Scientist: The target is a DUF1330 domain-containing protein from Chloroflexota, possibly just one domain of it: MEIFSLLFRHELDYTMSKYHYPKGDKGLSTYMIGEVNVNEPEKYKNYITEVPKISAKFGAKYLVRGGDITIHEGSWKPRRVVVIEFPNRKAAMDFYNGSEYAPWKKIRGKYTDSKIIFVDGV

The starting binder is a nanobody, numbered sequentially along its chain: QVQLQESGGGLVQAGGSLRLSCATSTHISRFAFMAWFRQAPGKEREFVAVLIVDYGVSDYANSVKNRFTISRDNAKNTVYLQMNSLKPEDTAVYYCAALSQWGDPHSPETYDNWGQGTQVTVSS

Folding the sequences together gives this model.
Amino acid sequence: MEIFSLLFRHELDYTMSKYHYPKGDKGLSTYMIGEVNVNEPEKYKNYITEVPKISAKFGAKYLVRGGDITIHEGSWKPRRVVVIEFPNRKAAMDFYNGSEYAPWKKIRGKYTDSKIIFVDGV
Amino acid sequence: QVQLQESGGGLVQAGGSLRLSCATSTHISRFAFMAWFRQAPGKEREFVAVLIVDYGVSDYANSVKNRFTISRDNAKNTVYLQMNSLKPEDTAVYYCAALSQWGDPHSPETYDNWGQGTQVTVSS
């Protein structure tokens, strides 16, 4: 009985921890900042409908979704910016480099002109 | 608080057409998705159509593809559902919904703003 109970708890603990992304020790989030210009919206629409289902498992929150941009100075002239908050760098990297996102990463590369960075917050 | 107000429901014969309207209290561009859901008596609320606002493209439930069209009028802050070739199984309360975040647009649990619903009844 005890052996089966321990195995059952380990199975549950493993399953529960697969998508467990607490904030870092200092509460530091990691931000995915992208300049993403969609060239083929009809071919890209499944990315838009399906990727949020995946990113949500990693704690993603969309803070900026193509809001109005005012360009005040410098040579950077983005047309559309996306900012996604992740609870920590592990969550962001597990999403971005994970097998669930991999086919969608290819679709984004095919139908958009995008520049993407990841940066830790304070 | 965002308000959504549906109108245009009613009784219609099978094979007929109806256009639903959803007026919003704010600019449509504030939302990532605007969608229609429907609920028949004794059934769960089901996805009908969604407008992906940022890109002006749409997605539909298989049961309504090629019969229903979602569209918008930005000047009027209004989203429409044009329903053609209506069938008795389309009888339901139709709900307008809006989602401000990017999330799962096909799941009613994701949506943070809902209208009151408008009844559509399709008689044989």
């Amino acid at each position: 009985m005890e052996i089966f109970s321990l195995l059952f708890r380990h199975e549950l603990d493993y399953t529960m921890s697969k998508y467990h992304y607490p904030k870092g020790d200092k509460g530091l989030s990691t931000y995915m900042i992208g300049e993403v210009n969609v060239n083929e919206p009809e071919k890209y629409k499944n990315y838009i409908t399906e990727v949020p289902k995946i990113s949500a498992k990693f704690g993603a929150k969309y803070l900026v979704r193509g809001g109005d941009i005012t360009i005040h100075e410098g040579s950077w002239k983005p047309r559309r910016v996306v900012v996604i908050e992740f609870p920590n760098r592990k969550a962001a990297m597990d999403f971005y480099n994970g097998s669930e996102y991999a086919p969608w990463k290819k679709i984004r590369g095919k139908y958009t002109d995008s520049k993407i960075i990841f940066v830790d917050g304070v | 608080q965002v308000q959504l107000q549906e109108s245009g429901g009613g009784l219609v014969q099978a094979g007929g057409s109806l256009r639903l309207s959803c007026a919003t209290s704010t600019h449509i561009s504030r939302f990532a998705f605007m969608a229609w859901f429907r609920q028949a008596p004794g059934k769960e609320r089901e996805f009908v159509a969604v407008l992906i606002v940022d890109y002006g493209v749409s997605d539909y439930a298989n049961s309504v593809k090629n019969r229903f069209t979602i569209s918008r009028d930005n000047a009027k802050n209004t989203v429409y559902l044009q329903m053609n070739s209506l069938k008795p199984e389309d009888t339901a309360v139709y709900y307008c919904a809006a989602l401000s975040q990017w999330g799962d647009p096909h799941s009613p649990e994701t949506y943070d703003n809902w209208g009151q619903g408008t009844q559509v009844t399709v008689s044989s």

Where does it sit?

Colleague: On the target's helical residues from P41 to A56, and on strand residues V38, Y62, R65 and R80. The structures and binding effects are all predictions and may be mistaken.

Scientist: Take A32Y/D54Y. In CDR1, A32 rests against the target's R65, while D54 in CDR2 forms salt bridges with R65 and R80.

Colleague: The predicted loss is large, with no reliable pose. Removing the acid and crowding in two rings could both hurt, but their effects can't be separated.

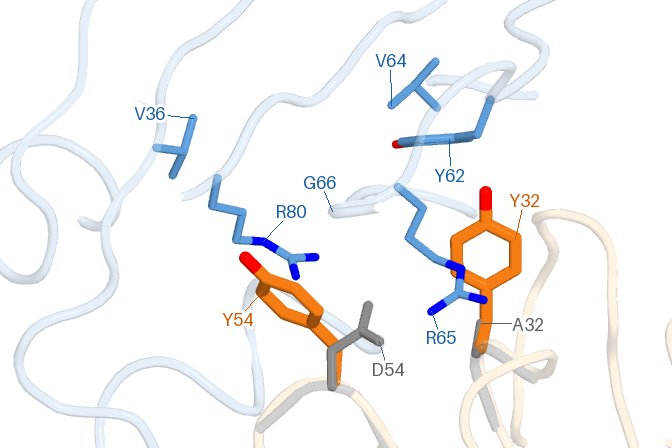
A32Y/D54Y laid onto the earlier pose near target R65 and R80, with old side chains gray, new ones orange and target residues blue. The close-ups each come from a single predicted structure, whose polar contacts are dashed; some don't hold up in repeat predictions, and the text doesn't count them.

Scientist: What about W102R? This CDR3 tryptophan lies against the target's I48, Y62 and R65.

Colleague: Predicted affinity is far lower, and the binder has no dependable placement. Arginine probably suffers from trading aromatic packing for positive charge beside target arginines.

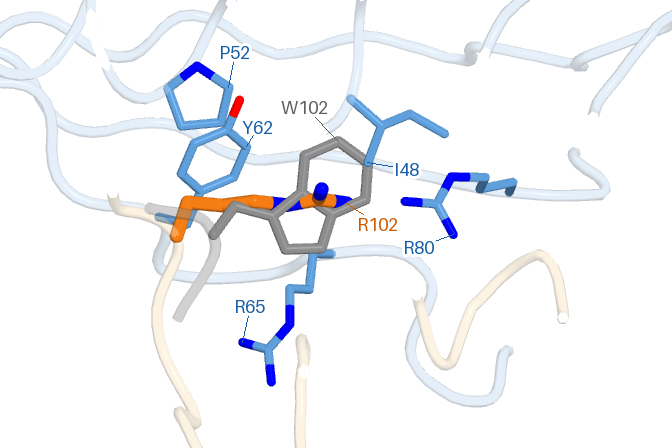
W102R with target I48, Y62, R65 and R80.

Scientist: And Y55F in CDR2? The tyrosine contacts target V38, I48 and R80, and hydrogen-bonds to R80.

Colleague: The prediction is essentially unchanged, so tyrosine stays. Phenylalanine loses the hydrogen bond but keeps the packing and adds target P41, while the binder's W102 reaches R80. The ring seems to matter more than its hydroxyl.

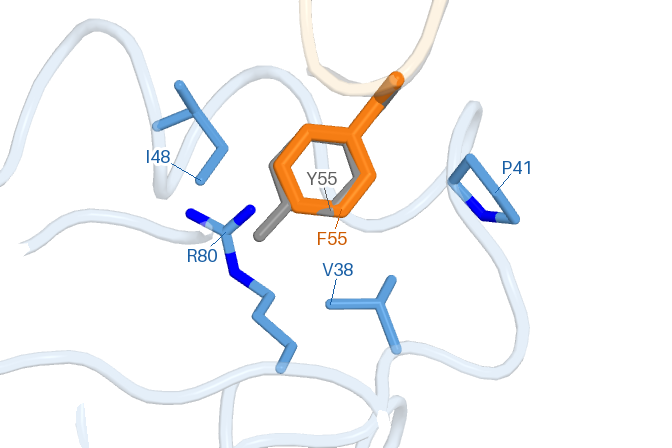
Y55F with target V38, P41, I48 and R80.

Scientist: How does W102Y fare, replacing the tryptophan against target I48, Y62 and R65?

Colleague: The modelled interface improves, and this becomes the working design. Tyrosine keeps those contacts, adds target P52 and hydrogen-bonds to R80. A smaller ring with a polar tip likely suits this partly greasy, partly charged patch.

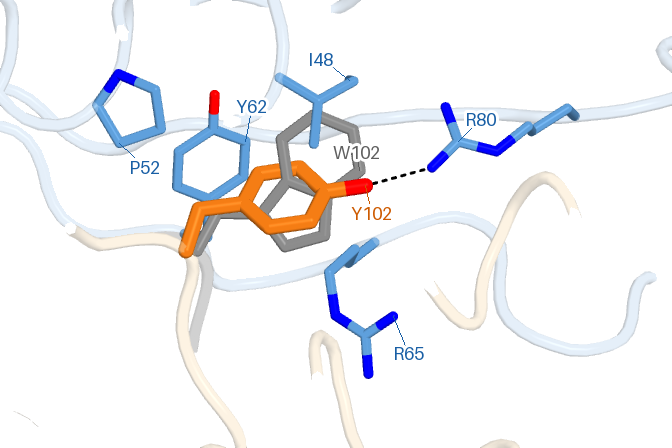
W102Y with target I48, P52, Y62, R65 and R80.

Scientist: Consider F31D/A32E in CDR1. F31's backbone hydrogen-bonds to target R65, which A32 also touches.

Colleague: It comes out far behind in the prediction, without a credible pose. Acids might seem natural near arginine, but these may crowd the binder's own D54 or disturb the loop. Neither can be blamed individually.

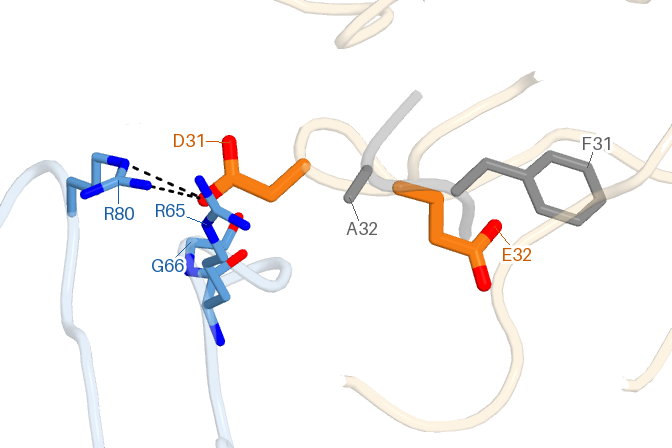
F31D/A32E with target R65, G66 and R80.

Scientist: What does G103I do? That CDR3 glycine only grazes target T49 and P52.

Colleague: The modelled interface deteriorates. Isoleucine just brushes P52, while the binder's F33 and Y102 lose target I48, and its Q101 loses a hydrogen bond to the target's Y62 backbone. The branched side chain may displace its neighbors.

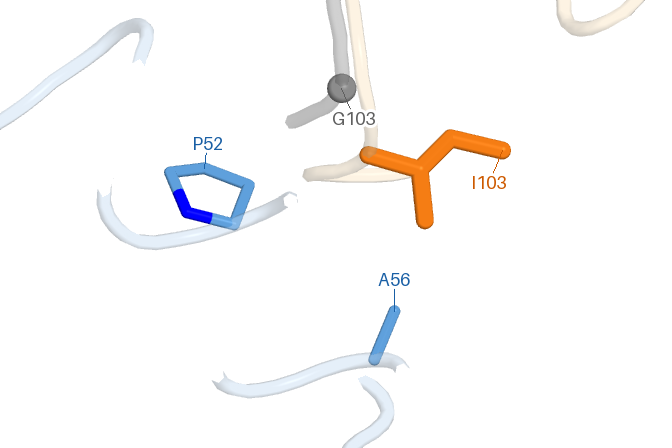
G103I with target P52 and A56.

Scientist: And F31L, where the phenylalanine's backbone bonds to target R65?

Colleague: Predicted affinity is lower. Leucine hardly meets R65, and the hydrogen bond is gone. Perhaps the ring helps position the CDR1 backbone.

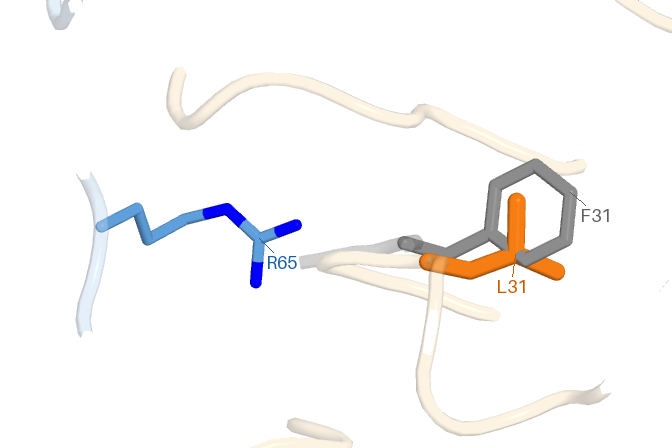
F31L with target R65.

Scientist: What happens with Y102F? The tyrosine touches target I48, P52, Y62 and R65 and hydrogen-bonds to R80.

Colleague: That gives a predicted loss. Phenylalanine retains P52, Y62 and R65 but gives up both I48 and the hydrogen bond. Here the hydroxyl may help seat the ring.

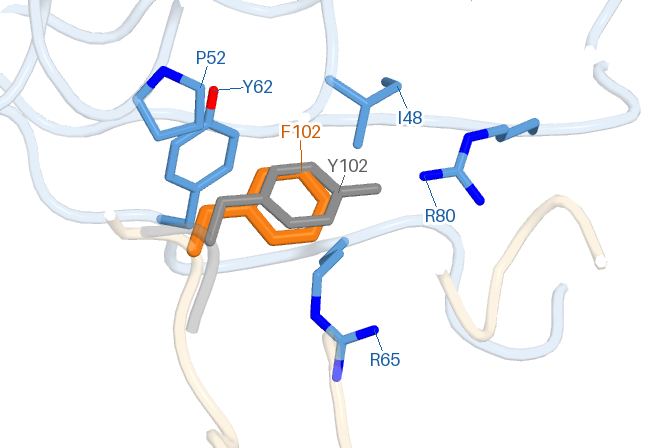
Y102F with target I48, P52, Y62, R65 and R80.

Scientist: Take Y55W. In the working design, Y55 lies against target V38 and I48 and hydrogen-bonds to R80.

Colleague: This variant comes out behind in the prediction. Tryptophan touches those same residues without the hydrogen bond. Since phenylalanine did without that bond too, the larger ring's fit is the likelier problem.

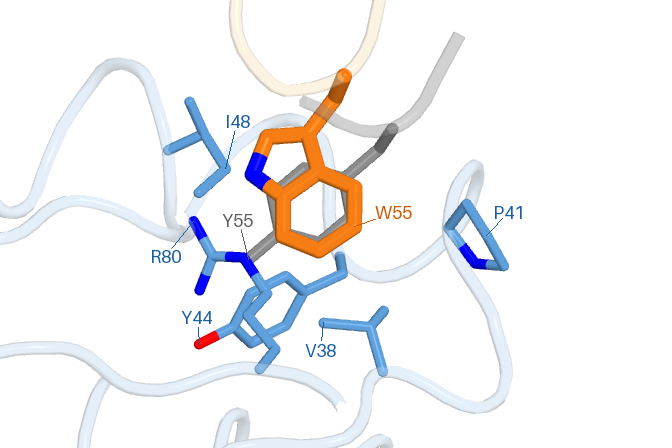
Y55W with target V38, P41, Y44, I48 and R80.

Scientist: How about V57D? This CDR2 valine sits against target P41, E42 and K45.

Colleague: The modelled interface deteriorates sharply, leaving no trustworthy pose. Although K45 is a potential charge partner, aspartate presumably sacrifices nonpolar contact and is repelled by E42.

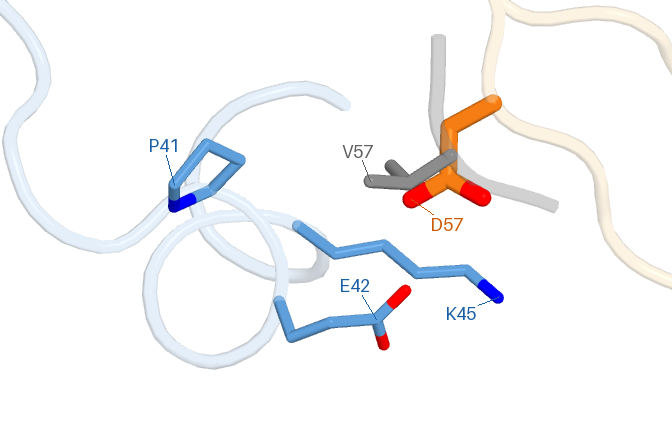
V57D with target P41, E42 and K45.

Scientist: And V57L, at that same valine beside target P41, E42 and K45?

Colleague: Predicted affinity is higher, so leucine joins the working design. Its partners are unchanged, so the contacts alone don't explain it. A longer side chain may better cover the proline and the nonpolar stems of the charged residues.

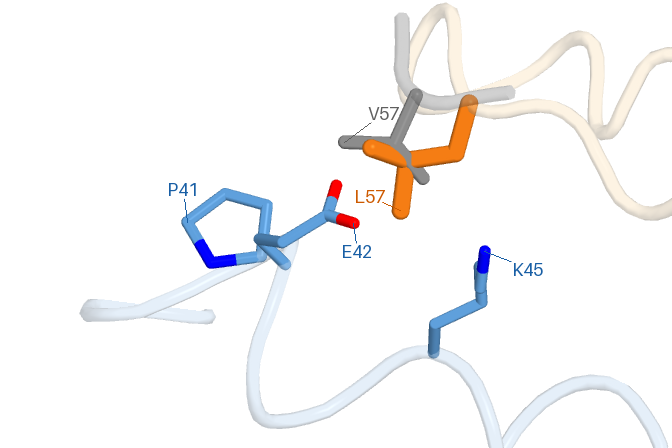
V57L with target P41, E42 and K45.

Scientist: What about G103N? The glycine now only skims target P52.

Colleague: It comes out ahead in the prediction and is carried forward. Asparagine lightly touches target P52 and A56, while the binder's Y102 loses its hydrogen bond to R80, so that bond appears dispensable. These contacts offer little explanation, though a polar side chain may suit this edge better than isoleucine.

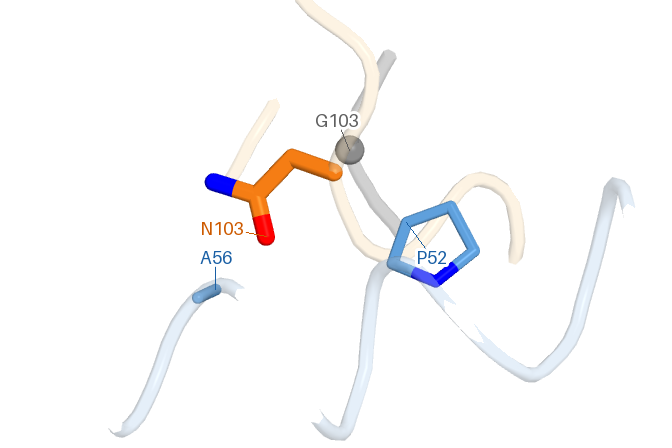
G103N with target P52 and A56.

Scientist: Consider Y55W/P105K. Y55 meets target V38, I48 and R80, and P105 in CDR3 rests on target T49.

Colleague: There is a large predicted loss, and no convincing pose. Y55W was already unfavorable alone. Lysine might add trouble by loosening the loop or approaching target K53, but its share is unknown.

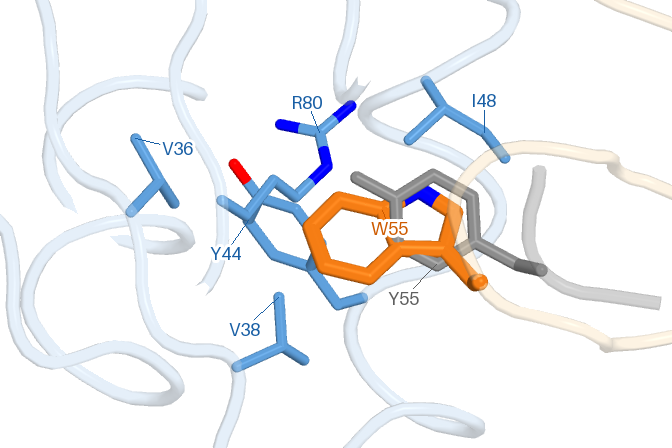
Y55W from this variant with target V36, V38, Y44, I48 and R80.

Scientist: And F31P/D59S? F31 has its backbone bond to target R65, and D59 in CDR2 only brushes target K45.

Colleague: The modelled interface deteriorates. Proline keeps the backbone bond, while serine makes no steady contact. The binder's S29 loses its backbone bond to R65, and its R30 bonds to R65's backbone but brings positive charges close together. That repulsion may contribute, though neither replacement is isolated.

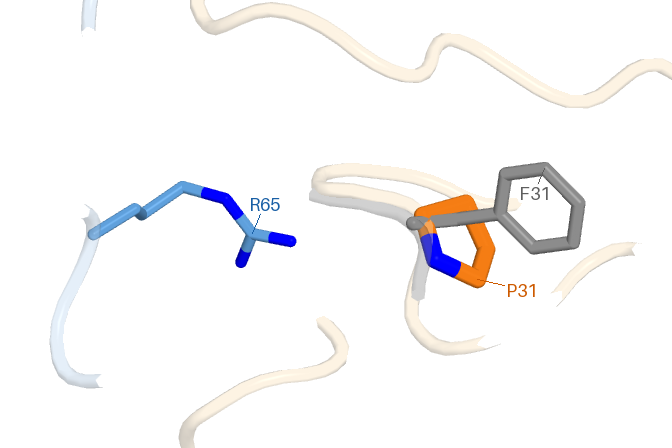
F31P from this variant with target R65.

Scientist: What does H106E do? This CDR3 histidine lies against target K53 and hydrogen-bonds to it.

Colleague: Predicted affinity is much lower. Glutamate forms a salt bridge with K53 but also sits near the target's E50. Repulsion there plausibly outweighs the new pairing, especially as the binder's D104 already engages K53.

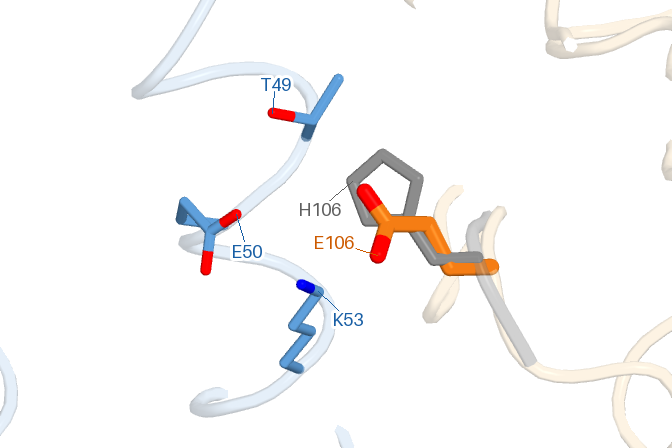
H106E with target T49, E50 and K53.

Scientist: How does A32V/D54E fare? Both old residues touch target R65, and D54 forms salt bridges with R65 and R80.

Colleague: It gives a predicted gain and becomes the working design. Glutamate keeps both salt bridges, and valine only grazes R65. The binder's S29, R30 and F31 lose their backbone bonds to R65, but its Y55 gains target P41, and its Y102 lies against I48 and hydrogen-bonds to that residue's backbone. The longer acid may let the binder settle toward the helix, though the credit belongs to the pair.

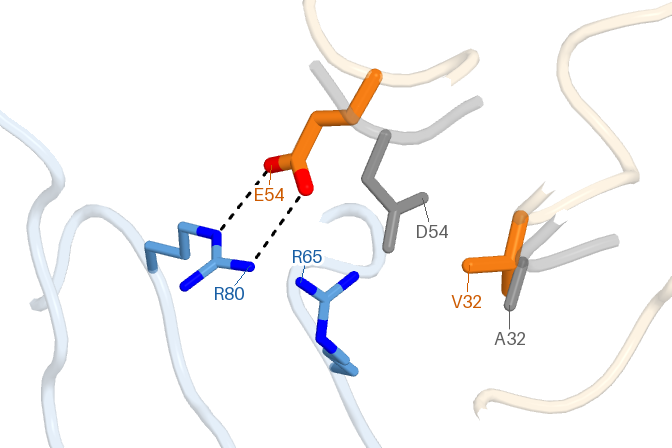
A32V/D54E with target R65 and R80.

Scientist: Which design is best overall?

Colleague: The one carrying A32V/D54E/V57L/W102Y/G103N. It comes out far ahead of the start in the prediction, with a confidently modelled interface: QVQLQESGGGLVQAGGSLRLSCATSTHISRFVFMAWFRQAPGKEREFVAVLIVEYGLSDYANSVKNRFTISRDNAKNTVYLQMNSLKPEDTAVYYCAALSQYNDPHSPETYDNWGQGTQVTVSS

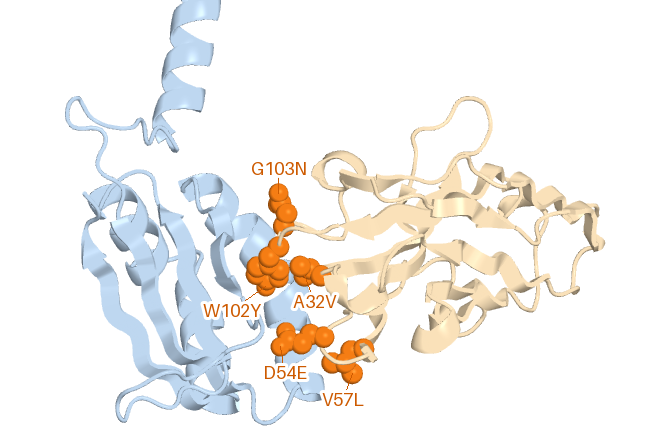
The final complex, with the target pale blue, the binder pale orange and the side chains that differ from the start as orange spheres.

Scientist: So what does this target want from a binder?

Colleague: The predictions favor nonpolar packing around the target's I48, flanked by well-placed acids. The binder's F33, I52, Y55 and Y102 all meet I48. Position 102 does best with tyrosine, position 55 takes tyrosine or phenylalanine, and leucine at 57 covers target P41, E42 and K45.

An acid at binder position 54 pairs with target R65 and R80, and D104 pairs with K53, supported by H106. The binder's P105 rests on T49 and its S58 backbone bonds to K45, though these contacts have no separate test. At the edges, the predictions prefer phenylalanine at 31 and asparagine at 103.

They disfavor arginine at 102, tryptophan at 55, isoleucine at 103, and acids at 57 or 106, where an inviting target lysine has a glutamate beside it.